Editing a minibinder against a kinase inhibitor protein

The target was a kinase inhibitor protein, possibly a single domain of it: MTLVATTLMGANMASAADFTATSNDLASGKVAEAQFANVFGCTGANVSPDISWSNAPEGTKSFLVTLYDKDAPTGSGWWHWVVANIPADATSLKSGAGSEAGRLPQGAIMTPTDTGMAGYGGACPPEGTEHDYTITVKALSVDKLPVPDNATPALIGFVSNMNTLAVATVSAKGSR

The starting binder was: SNYRLTPAERAMISMMIRYQRENAAESRRKAARASPGDRAVYRELANRYRDLESWLRWLKAKL

The predicted pose of the binder on its target:
């Protein structure tokens, strides 16, 4: 497993060029107020950012989209959003897709974040700090990740890495 | 700012704490049953959930 995972990571880096992702909501390089949480003292709208991708490698059967804050003062970051089993013909998630009234492409599911609940949890960095938030889009060689619907973010990460053909990212700074 | 948690928010953080604790325990059980190559991965997952639990307990006590 460990050796195979290392080999697959290296092989996946050799995939065809220019699998890329963009986000209108994050295009300024800053997390907008709409993408901030509406709890814990944050007064945002908790609207998930849009994300679009292009040039998925041949053999892509699904996508995984995640949003991660590596700077959360937990010792281990914080996973804000996990969307798995996005069908191969999808090229985007619309703004708000991960929020209460949003819609996902058919077949896609949201699995638990670090809160233990599925669904987009907005940015809420401590006042006076600036955190780096990253959306990652992984093009996967399987049509469904072989995990239960309630898989934790870390398990999603482990299993998805073994099936990744390409990775694209969009990052933005969040502060308040 | 001196934000104070609402009762609903305190309950939410308590649920998050339980989630981390339960997943740390599950990861340790998987490590005990795993092949040598996979065991280190499951131990690292358990440590991660313990770190998250510790931070959430601190936050709940602070707010």
């Amino acid at each position: 497993m460990t050796l195979v995972a290392t080999t697959l990571m290296g092989a996946n880096m050799a995939s065809a060029a220019d699998f890329t992702a963009t986000s209108n909501d994050l295009a300024s390089g800053k997390v907008a107020e709409a993408q901030f949480a509406n709890v814990f003292g944050c007064t945002g709208a908790n609207v998930s950012p849009d994300i679009s991708w292009s040039n998925a490698p041949e053999g892509t059967k699904s996508f995984l989209v995640t949003l991660y804050d590596k700077d959360a003062p937990t010792g281990s970051g914080w996973w804000h959003w996990v969307v798995a089993n996005i069908p191969a013909d999808a090229t985007s998630l619309k703004s708000g897709a991960g929020s209460e009234a949003g819609r996902l492409p058919q077949g896609a599911i949201m699995t638990p974040t670090d809160t233990g609940m599925a669904g987009y949890g907005g940015a809420c960095p401590p006042e006076g700090t600036e955190h780096d938030y990253t959306i990652t889009v992984k093009a996967l060689s399987v049509d469904k990740l072989p995990v239960p619907d309630n898989a934790t973010p870390a398990l999603i990460g482990f299993v998805s890495n073994m099936n990744t053909l390409a990775v694209a990212t969009v990052s933005a700074k969040g502060s308040r | 700012s001196n934000y104070r948690l609402t009762p609903a928010e305190r309950a939410m953080i308590s649920m998050m704490i339980r989630y981390q604790r339960e997943n740390a325990a599950e990861s340790r059980r998987k490590a005990a049953r795993a092949s040598p190559g996979d065991r280190a991965v499951y131990r690292e997952l358990a440590n991660r959930y313990r770190d998250l639990e510790s931070w959430l307990r601190w936050l709940k006590a602070k707010l």

Every structure and effect on binding described here was computed, not measured.

The first variant made the binder edits Y19W and R33T, both in helix 1. Y19 rested against target G116, while R33 had no lasting target contact. Predicted binding was much weaker than for the starting binder, which remained the working design. No reliable bound structure emerged, so contacts could not explain the loss.

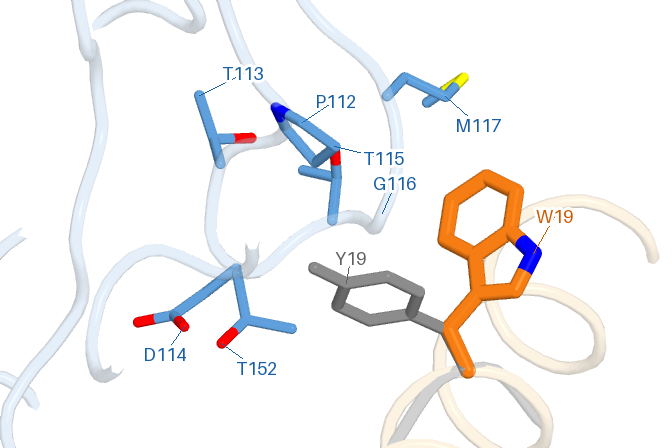
Y19W is overlaid on the working design's pose near target P112, G116 and T152, with the old side chain gray, the new one orange and target residues blue. In every panel, a dashed line is a polar contact in that particular model; the text follows the consensus of the predictions, so the two can differ.

The second variant combined Y3L, in the binder's opening loop, with M12V in helix 1. Y3 touched target F40 and G41, and M12 touched target F40 and M117. It scored far below the working design. The smaller side chains may have covered the F40 ring less completely.

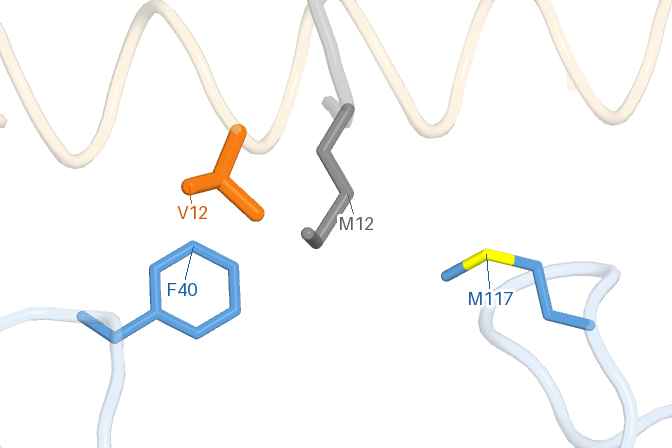
M12V is shown with target F40 and M117.

E9F and I13M altered two helix 1 residues that lay against target F40, with E9 also hydrogen bonding to its backbone. Predicted binding became much weaker. Phenylalanine's side chain cannot make that bond, a plausible cost, although the effect of replacing isoleucine could not be separated from it.

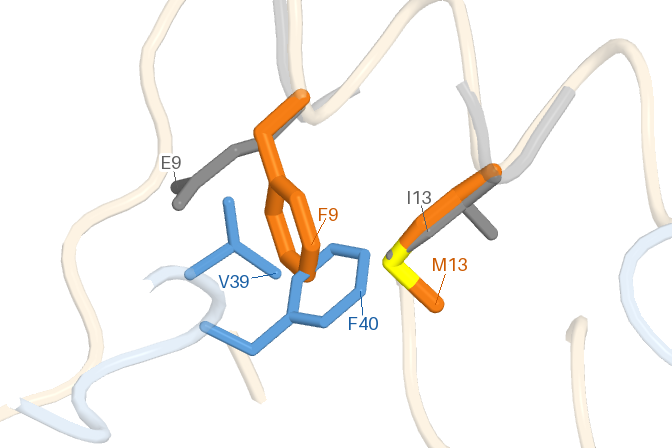
E9F and I13M are overlaid on the earlier pose beside target V39 and F40.

Next came M16H in helix 1 and W55M in helix 2. M16 contacted target F40 and T115; W55 covered target P73, T74 and W78 and hydrogen bonded to the P73 backbone. The pair scored far below the working design. A polar histidine may have fitted poorly beside F40, or methionine may have been an inadequate substitute for a flat ring.

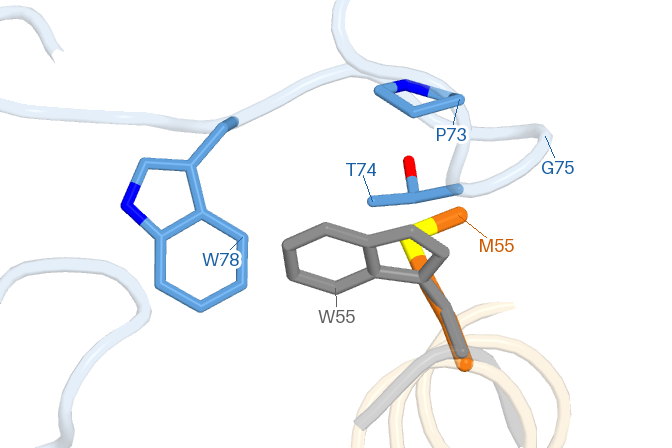
W55M is overlaid on the earlier pose near target P73, T74 and W78.

Y19S replaced the ring beside target G116, and R48L replaced a helix 2 arginine that hydrogen bonded to the backbone of target S76 and formed a salt bridge with target D114. Together they gave much weaker predicted binding. Leucine can supply neither polar interaction and serine offers little packing surface, so either could have been responsible.

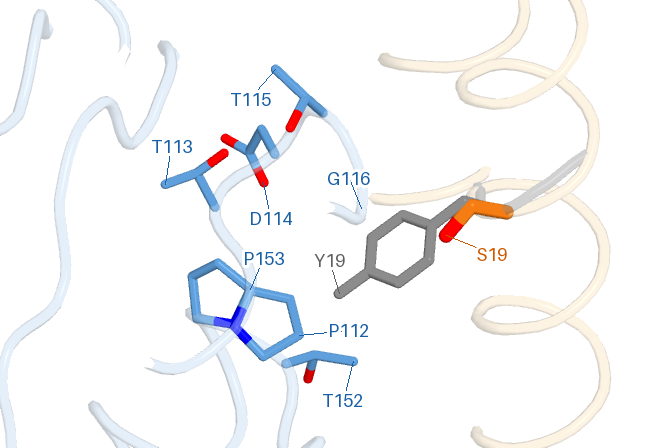
Y19S is overlaid on the earlier pose near target G116 and T152.

M16T changed the methionine against target F40 and T115, while L52S changed a helix 2 leucine against target T74 and W78. This variant scored far below the working design. Two shorter, more polar side chains probably left hydrophobic target surface uncovered.

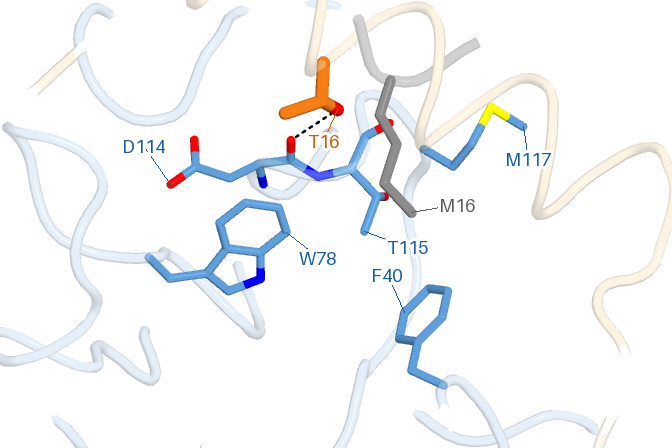
M16T is shown with target F40, W78 and T115.

The seventh variant carried Y3H, N23A and W55Y. Y3 met target F40 and G41, N23 in helix 1 met target T152, and W55 met target P73, T74 and W78. Predicted binding was far weaker. With three separate patches altered and no dependable model of the complex, the cause remained unresolved.

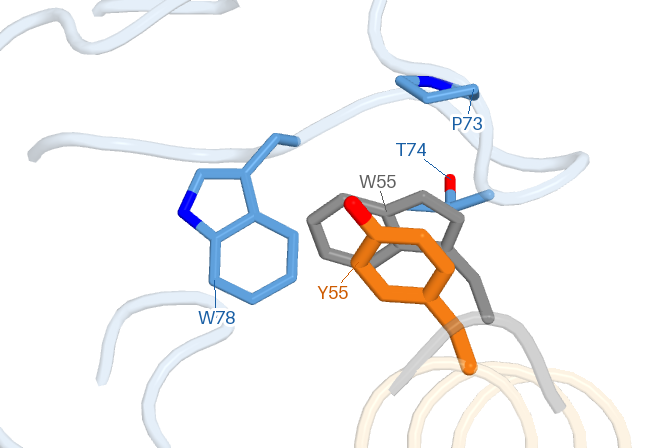
W55Y is shown with target P73, T74 and W78.

L5Y, in the opening loop, was joined by I13M and Y19I. L5 and I13 both leaned on target F40, and Y19 on target G116. The result scored far below the working design. Reshaping two neighbors of F40 may have spoiled a close fit, and losing the ring at binder position 19 may also have mattered.

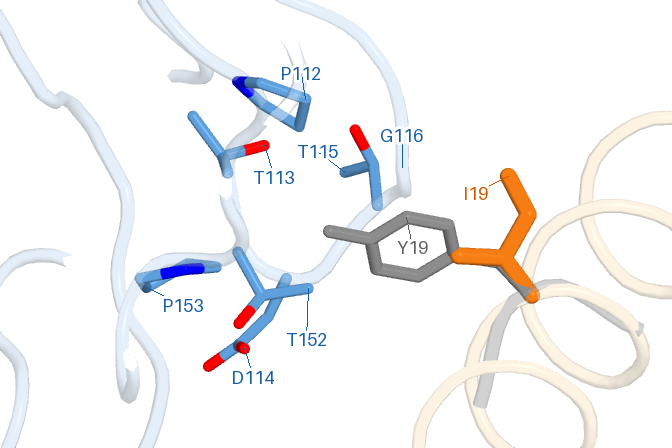
Y19I is overlaid on the earlier pose near target G116 and T152.

E9K reversed the charge of the residue bonded to the backbone of target F40, and D51E lengthened a helix 2 residue that only grazed target T74 and S76. Much weaker predicted binding followed. Lysine's side chain cannot accept a hydrogen bond as glutamate's does, a possible cause, though D51E was not tested alone.

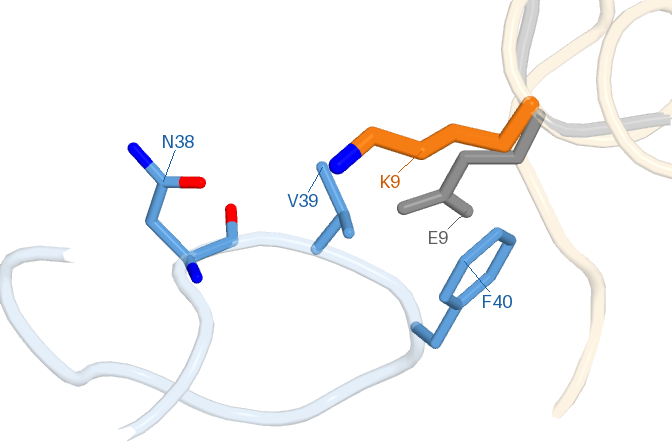
E9K is overlaid on the earlier pose beside target N38, V39 and F40.

Y3H and W55Y were then combined with M12R. Y3 and M12 shared target F40, M12 also reached target M117, and W55 lay over target P73, T74 and W78. The combination scored far below the working design. One possible reason was that histidine and a charged arginine made the surroundings of F40 too polar.

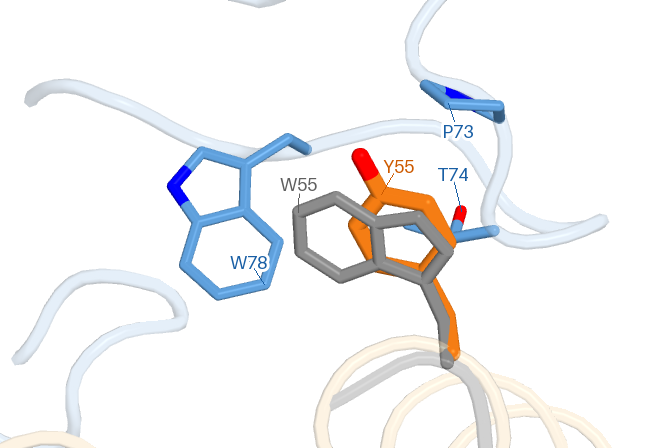
W55Y is overlaid on the earlier pose near target P73, T74 and W78.

Another variant joined Y3H, beside target F40, to R48V and Y49I in helix 2. R48 bonded to target S76 and D114, and Y49 hydrogen bonded to target T152. Predicted binding was much weaker. Valine and isoleucine lack polar side-chain groups, so the loss of these bonds probably contributed.

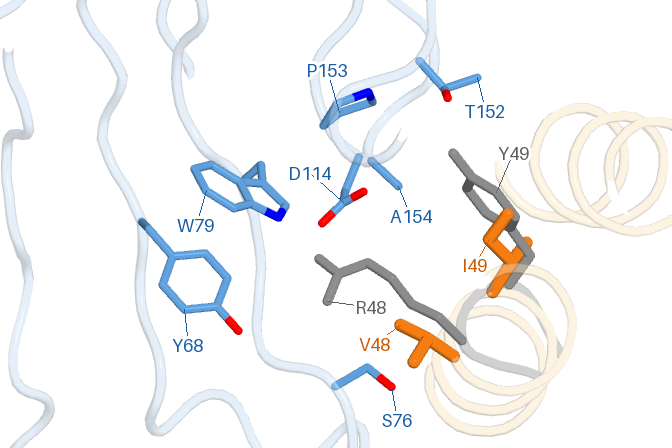
R48V and Y49I are overlaid on the earlier pose near target S76, D114 and T152.

M15I edited a helix 1 residue touching target M117, and D51N removed a charge at the fringe of target T74 and S76. The variant scored far below the working design. These modest contacts did not explain so large a drop.

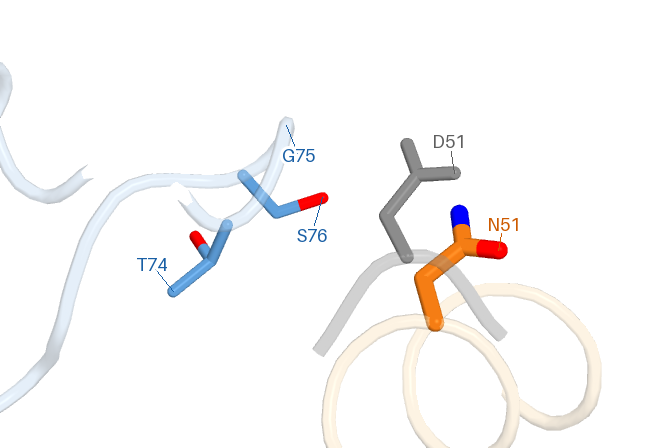
D51N is shown with target T74, G75 and S76.

Y19W, Q20H and R28E all fell in helix 1. Y19 touched target G116, Q20 hydrogen bonded to the backbone of target D114, and R28 made no consistent contact. Predicted binding was much stronger, and this variant became the working design.

W19 spread across target P112, D114, G116 and T152, while H20 kept the backbone bond and also pressed against D114. E28 had no steady partner on the target. Elsewhere, binder R48 gained contact with target W79, and binder M12 and M15 lost theirs with target M117. Broader packing on the target's D114 loop was a likely benefit. Yet Y19W had also been in the first variant, so its effect apparently depended on the accompanying edits, and none could be credited alone.

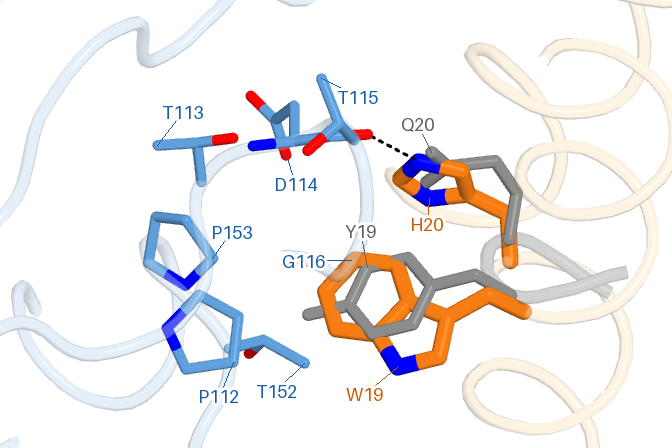
Y19W and Q20H are shown with target P112, D114, G116 and T152.

On this background came Y3H, M16L and R48F. Y3 touched target F40 and now hydrogen bonded to the backbone of target G41; M16 touched target F40, W78 and T115; R48 bonded to target S76 and D114 and lay against target W79 and A154. The variant scored far below the working design. Phenylalanine offered bulk without arginine's charge or hydrogen bonding, one of several possible causes.

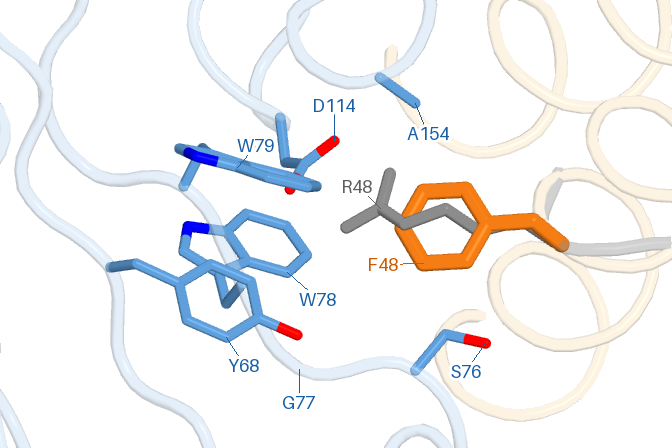
R48F is overlaid on the earlier pose near target S76, W79 and D114.

M15R was paired with W55Y. M15 by then had no stable target contact, whereas W55 still covered target P73, T74 and W78 and bonded to the P73 backbone. Predicted binding was stronger, and both edits entered the working design.

R15 made no regular contact with the target. Y55 kept P73 and T74 but gave up W78 and the hydrogen bond, while binder W19 gained target T115. The contacts did not clearly explain the improvement, but they suggested that tyrosine sufficed here and that earlier variants containing W55Y may have suffered from their other edits.

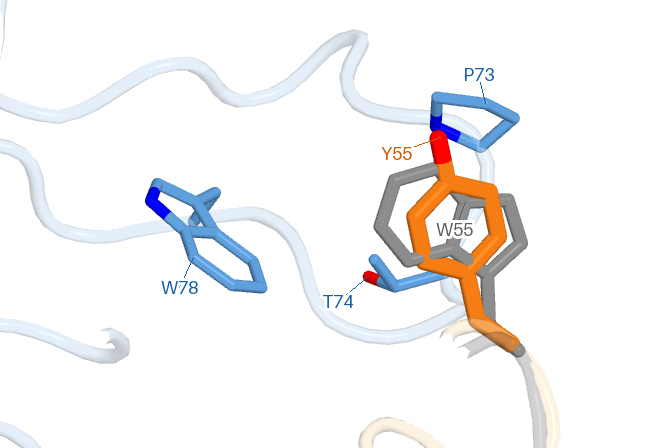
W55Y is shown beside target P73, T74 and W78.

M16L and R48F were then made as a pair. M16 sat against target F40, W78 and T115, and R48 engaged target S76, W79 and D114. Predicted binding was much weaker than for the working design, so these edits were costly even without Y3H. Loss of the arginine's polar bonds, a poor fit of branched leucine, or both could have been the reason.

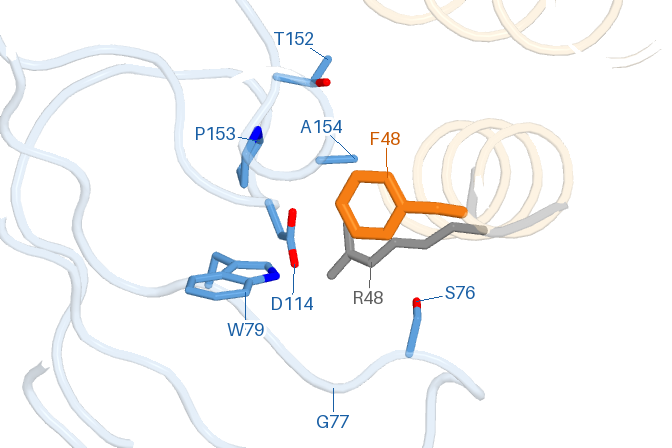
R48F is shown with target S76, W79 and D114.

The best design carried M15R, Y19W, Q20H, R28E and W55Y, and scored far above the start: SNYRLTPAERAMISRMIRWHRENAAESERKAARASPGDRAVYRELANRYRDLESYLRWLKAKL

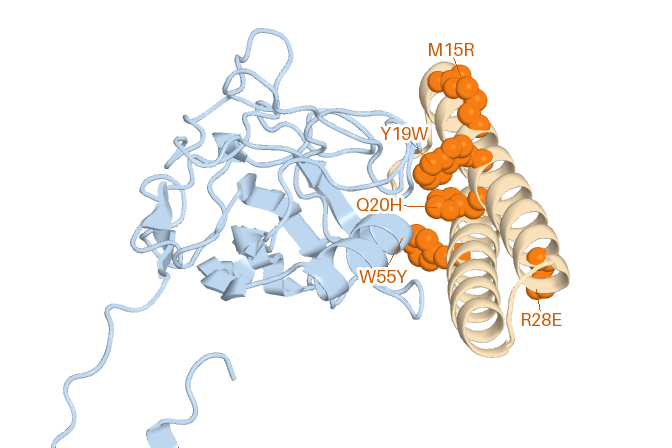
The final complex is shown with the target pale blue, the binder pale orange and side chains that differ from the start as orange spheres.

The predictions favored a binder that surrounded target F40 with the largely hydrophobic Y3, L5, M12, I13 and M16, and bonded to its backbone through E9. Along the target's D114 loop, they favored the rings of binder W19 and H20 together. Helix 2 supplied polar partners, with R48 bridging target S76 and D114, Y49 bonding to target T152 and D51 to target S76. It also supplied hydrophobic cover: V41 on target F158, L45 on target A154 and L155, L52 and L56 on target W78, and an aromatic residue at position 55 on target P73 and T74.

Because edits always came in groups, the preferences at single positions remained inferences. With that caution, the predictions disfavored shrinking, reshaping or adding polarity to the hydrophobic side chains around target F40, replacing binder E9, removing the ring at binder position 19, making binder L52 small and polar, or trading binder R48 for a hydrophobic residue.